The target is the OCT domain of the GTPase Obg from Dictyoglomus thermophilum.

Target sequence: IQETKEGRVETEEIPEVIREKDLWILKDKKTESLANKLDLYNPQAFSYFSNYIKRRGIIKLINRAKVKDGEKIKIGDYIFKYNA

Starting nanobody sequence: EVQLVESGGGVVQPGRSLRLSCAASGFTIYRNLMHWVRQAPGKGLEWIGNIVSPSSTNYNPSLKSLVTISRDDSTNTLYLQMNSLRAEDTAIYYCARQDLLNLRRFDPGESRLYWGKGTLVTVSS

Co-folded model of the target and the binder:
Amino acid sequence: IQETKEGRVETEEIPEVIREKDLWILKDKKTESLANKLDLYNPQAFSYFSNYIKRRGIIKLINRAKVKDGEKIKIGDYIFKYNA
Amino acid sequence: EVQLVESGGGVVQPGRSLRLSCAASGFTIYRNLMHWVRQAPGKGLEWIGNIVSPSSTNYNPSLKSLVTISRDDSTNTLYLQMNSLRAEDTAIYYCARQDLLNLRRFDPGESRLYWGKGTLVTVSS
């Protein structure tokens, strides 16, 4: 059992997309932290981030949550639209 | 064509309230992130806040208790309510549209921010 070196219990965060009133929010600390470190208006940074969220299953999660075309999604400090 | 026209500025006495309007045309404000920003004489730009959705607003912590941002989607108009005005609130007030990144594809638009022409608020006795 753990004693004084106990930090947080090691658990793997499972990404969630939740609706808070009029806004969809991604709950995933790793993805939020990455977004906040990047200038996503830079195309190379956006490409890196896009591949990251695809590999992490974020796009699949958003689709399963039925986020509609034109709705907004918050990831970290960024707000995105979700349009075809 | 995209236009943002601020109105409601003028001379107002300290302690009074004032509501500014920003009429938008050429785009729909509910599909964008809308901001209020001000610039006092001889100073840099100061972000006041933004509105993401009718129930989701964010404010500059130093101004949070003094301002309220709202919008009317039926008239495509953004509002800034300011209360208990002080001399240091004298500034040109701008609304701004932030083009949102699209999560499905890289589509940043022509500009990160599009600014209105501003409306002058002078707080003076």

All structures and effects on binding described here are computed, and are best read as plausible estimates rather than measurements.

## Mutant 1: positions 53 and 58

This mutant changes S to T at position 53 and N to K at position 58, both in the binder's CDR2 (numbering is sequential along each chain). S53 hydrogen-bonds to target D22, while N58 has no consistent partner. The pair probably scores below the starting design, which remains the current lead. T53 keeps the bond and K58 forms a salt bridge with target D77, but binder V52 loses its backbone hydrogen bond to target K72. That loss may offset the gain, although neither substitution can be singled out.

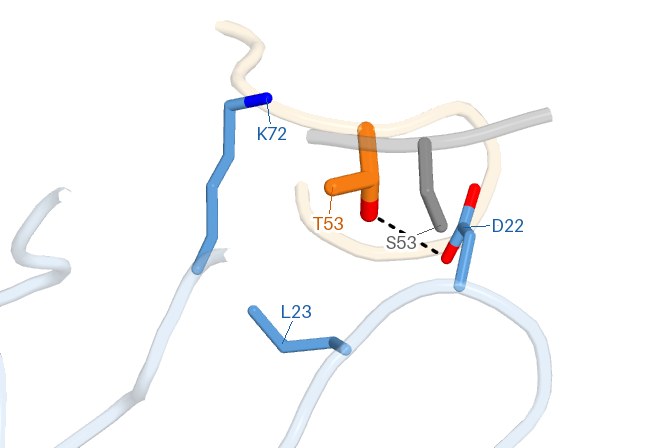
S to T at position 53 beside target D22, L23 and K72, with the old side chain gray, the new one orange and target residues blue. Dashes in these pictures mark polar contacts in a single prediction; some don't hold up in repeat predictions, and the text doesn't count them.

## Mutant 2: positions 101 and 106

In CDR3, L to P at position 101 accompanies F to G at position 106. L101 rests against target L40, Y41, Y78 and F80, and F106 against target Y41, N42, P43 and F46. Together they are predicted to stabilize the complex, and both are carried forward. P101 preserves a backbone hydrogen bond to target K81 and meets the aromatic target residues Y41, F46 and F80, whereas G106 makes little contact. Proline may restrain the loop while glycine eases its turn, but their contributions are not separated.

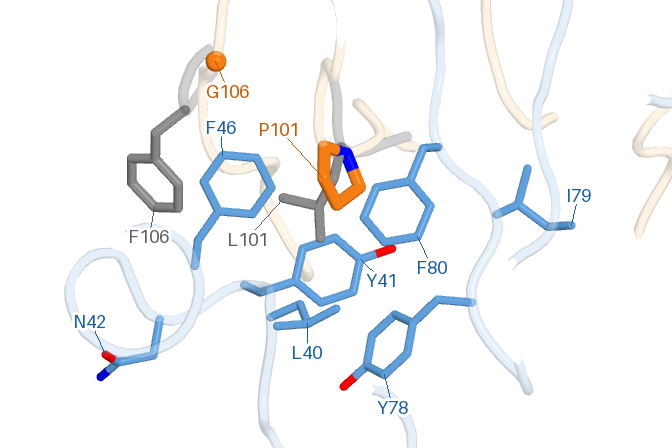
L to P at position 101 and F to G at position 106, near target L40, Y41, F46 and F80.

## Mutant 3: position 53

The substitution S to H at position 53 replaces the small hydroxyl side chain that bonds to target D22. It scores far below the current lead and is dropped. The mutant cannot be placed reliably on the target, so its contacts are unknown. A bulky ring may simply fit poorly beside this target loop.

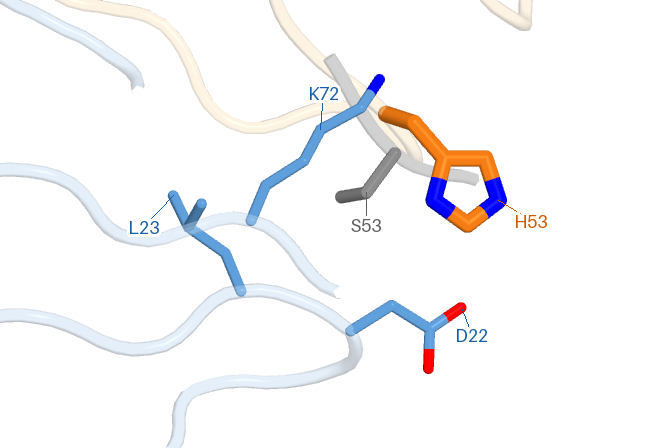
S to H at position 53, with target D22, L23 and K72.

## Mutant 4: position 31

In CDR1, R to D at position 31 reverses the charge of a residue that forms a salt bridge with target D69 and contacts target N83. The change is predicted to be advantageous and joins the current lead. D31 hydrogen-bonds to target N83, and binder Y30 gains a bond to the backbone of target G70. Despite the lost salt bridge, a short acidic side chain plausibly suits a site close to target K72 and K81.

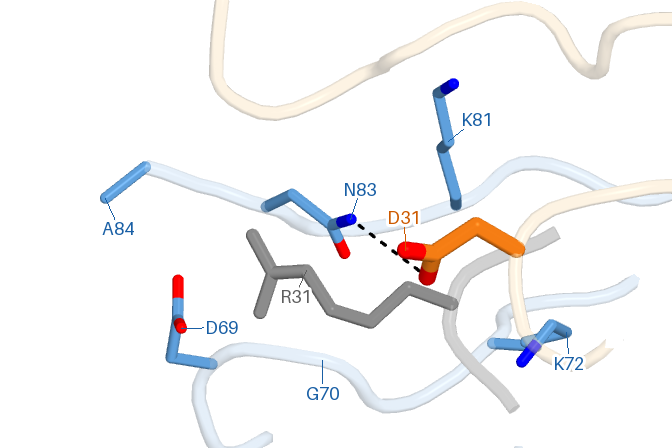
R to D at position 31, among target D69, K72, K81 and N83.

## Mutant 5: position 107

D to E at position 107 lengthens a CDR3 side chain that only grazes target F46. The predicted result is a strong destabilization of the complex, and the current lead stands. E107 is equally peripheral, but binder D99 and P101 lose interactions with target Y41, and binder V52 parts from target K72. The cost may therefore arise indirectly, through a shift of the loops.

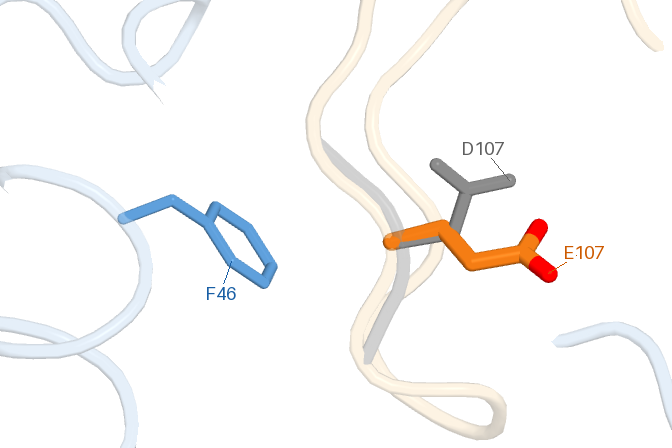
D to E at position 107, beside target F46.

## Mutant 6: position 108

P to L at position 108 replaces a CDR3 proline lying against target Y41 and the helical target residues P43 and F46. This mutant scores below the current lead and is not kept. Leucine retains those partners and adds target N42, so local contacts do not explain the decline. Proline's backbone rigidity may be what is missing.

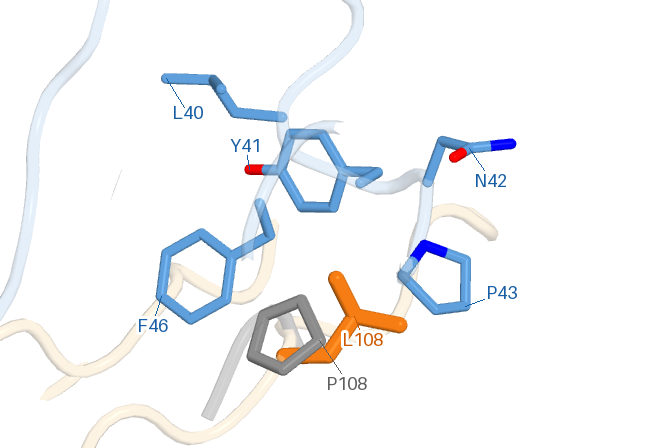
P to L at position 108, with target Y41, N42, P43 and F46.

## Mutant 7: positions 53, 107 and 110

This mutant combines S to T at position 53, D to E at position 107 and E to G at position 110. S53 bonds to target D22, while D107 and E110 in CDR3 brush target F46 and Y41, respectively. The combination scores slightly above the current lead and replaces it. T53 keeps the bond and rests against target D22 and K72, while E107 and G110 remain marginal. Since E107 alone is predicted to be very damaging, its companions apparently compensate, in a way the contacts leave unclear.

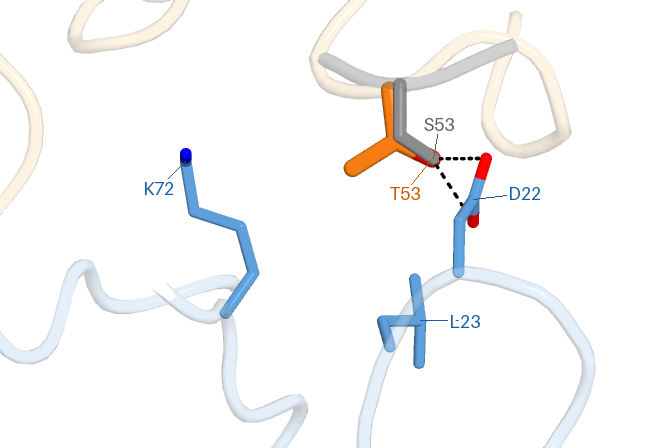
S to T at position 53, shown with target D22, L23 and K72.

## Mutant 8: positions 30 and 98

Y to S at position 30 in CDR1 is paired with Q to R at position 98 in CDR3. Y30 touches and hydrogen-bonds to target G70, and Q98 lies against target Y41. The pair is predicted to be tolerated, without benefit, and is not adopted. S30 loses target G70 but keeps a backbone bond to target K72, and R98 still meets target Y41. New salt bridges from binder D31 and D99 to target K72 and K81 may balance the loss.

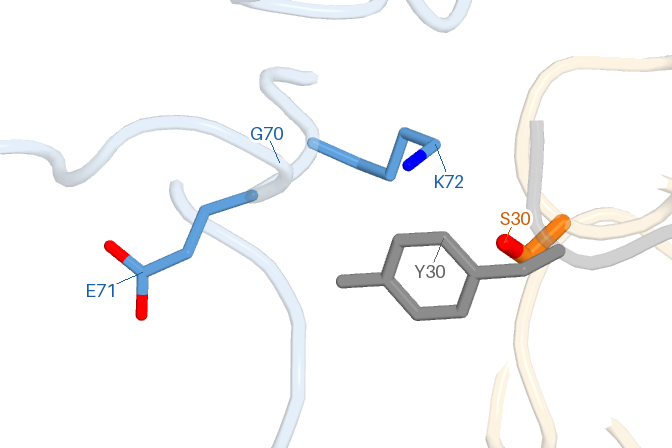
Y to S at position 30, next to target G70, E71 and K72.

## Mutant 9: position 98

Q to R at position 98 is now made alone, again replacing the glutamine beside target Y41. The mutant scores about level with the current lead, which is retained. Arginine meets the same tyrosine, suggesting that either long polar side chain serves. By comparison, serine at binder position 30 also appears roughly neutral.

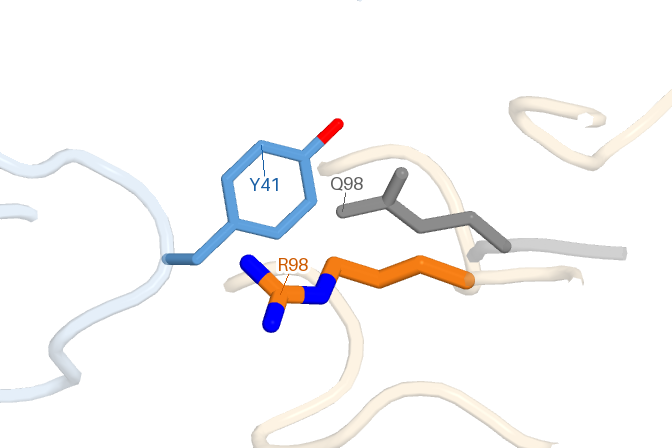
Q to R at position 98, beside target Y41.

## Mutant 10: position 104

R to G at position 104 removes a CDR3 side chain that forms a salt bridge with target D69 and runs along target Y82, N83 and A84. The substitution is predicted to be highly damaging and is discarded. Glycine scarcely reaches the target, and binder Y30 and D31 lose their bonds to target G70 and N83. Arginine probably anchors this region through both its charge and its length.

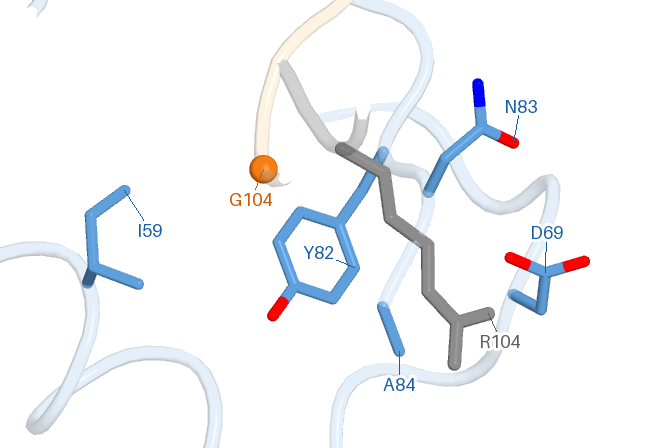
R to G at position 104, with target D69, Y82, N83 and A84.

## Mutant 11: position 108

P to S at position 108 puts a small polar residue where proline contacts target P43 and F46. It is predicted to destabilize the complex, so proline stays. Serine bonds to the backbone of target Y41 and still touches target F46, but leaves target P43. With leucine also disfavored, the proline ring likely supplies a shape that neither extra bulk nor a hydrogen bond replaces.

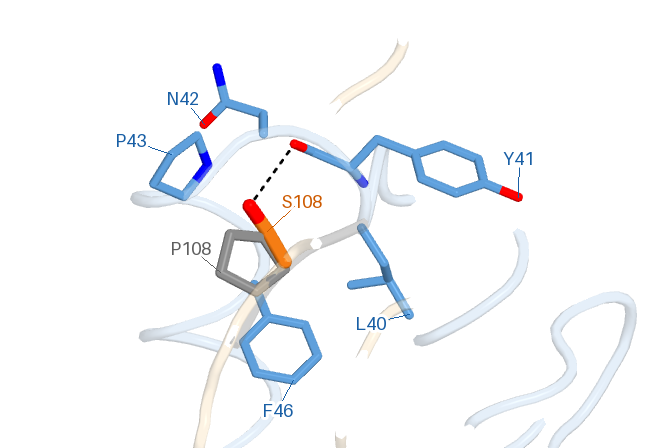
P to S at position 108, near target Y41, P43 and F46.

## Mutant 12: position 31

D to H at position 31 exchanges the carboxylate bonded to target N83 for a mostly neutral ring. The mutant scores far below the current lead and is set aside. H31 makes only glancing contacts, and neighboring binder Y30 loses its hold on target G70. Aspartate thus outperforms both histidine and arginine, consistent with a preference for a compact negative charge.

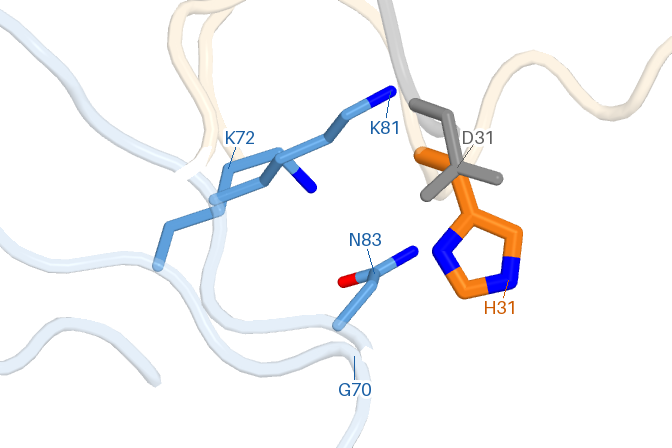
D to H at position 31, among target G70, K72, K81 and N83.

## Mutant 13: position 99

D to R at position 99 reverses the charge of a CDR3 residue that just skims target Y41. It is predicted to be slightly advantageous, and the mutant becomes the current lead. R99 is just as loosely engaged, so the contacts offer no explanation for the gain.

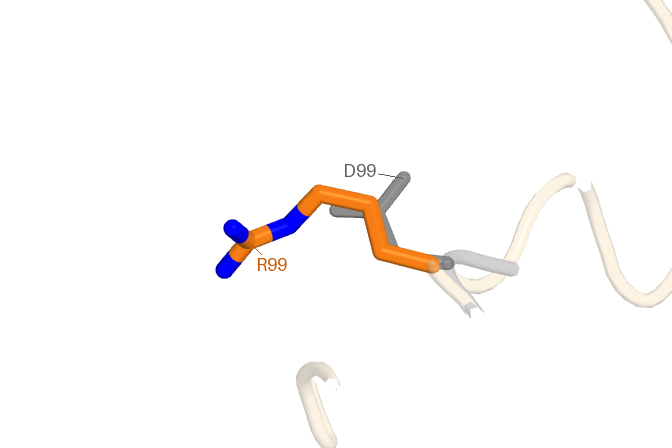
D to R at position 99, with no target residue near enough to be drawn.

## Mutant 14: position 53

T to S at position 53 removes a methyl group from the residue that bonds to target D22 and leans on target D22 and K72. The predicted effect is neutral, and threonine is kept. Serine loses the packing but preserves the hydrogen bond, which suggests that the small hydroxyl side chain is what matters.

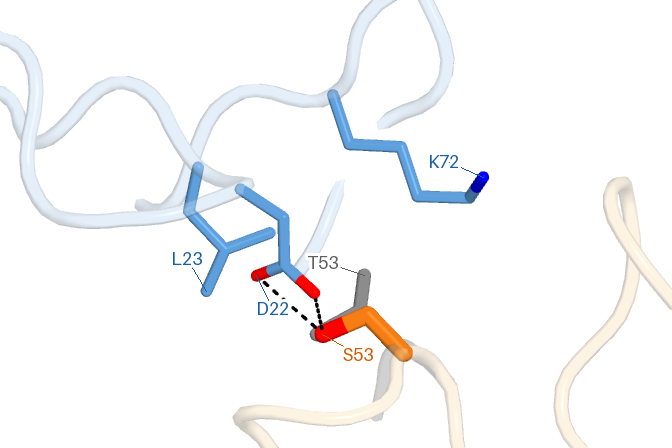
T to S at position 53, with target D22, L23 and K72.

## Overall design and interface preferences

Mutant 13 is the best design overall, scoring far above the start with a confidently predicted interface. It differs from the starting nanobody in carrying D31, T53, R99, P101, G106, E107 and G110.

Final sequence: EVQLVESGGGVVQPGRSLRLSCAASGFTIYDNLMHWVRQAPGKGLEWIGNIVTPSSTNYNPSLKSLVTISRDDSTNTLYLQMNSLRAEDTAIYYCARQRLPNLRRGEPGGSRLYWGKGTLVTVSS

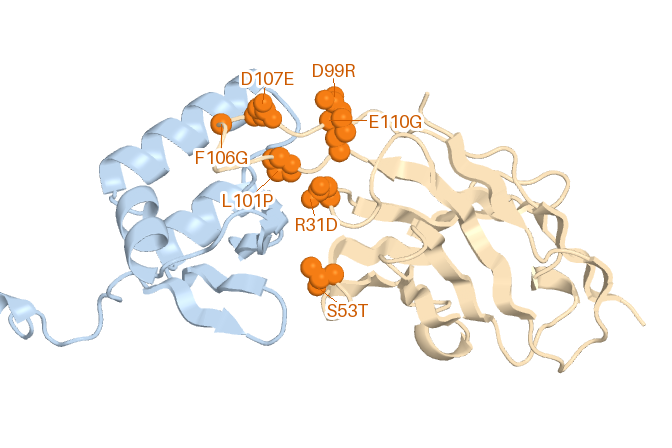
The whole final complex, with the target pale blue, the binder pale orange and side chains that differ from the start as orange spheres.

The predictions favor a CDR3 that lies along the target strand around K81, held by backbone hydrogen bonds from binder positions 101 and 103. Nonpolar side chains cover the nearby surface: binder P101 meets target F46 and F80, binder L103 meets target I73 and F80, and binder P108 meets target P43 and F46. Around this core, the favored polar anchors are arginine at binder position 104 for target D69, aspartate at position 31 for target N83, and serine or threonine at position 53 for target D22.

Binder positions 30 and 98 appear more permissive. The predictions argue against histidine at 31 or 53, glycine at 104, leucine or serine at 108, and glutamate at 107 introduced alone. An added contact is not sufficient for a predicted gain, and even a conservative substitution can depend on the changes that accompany it.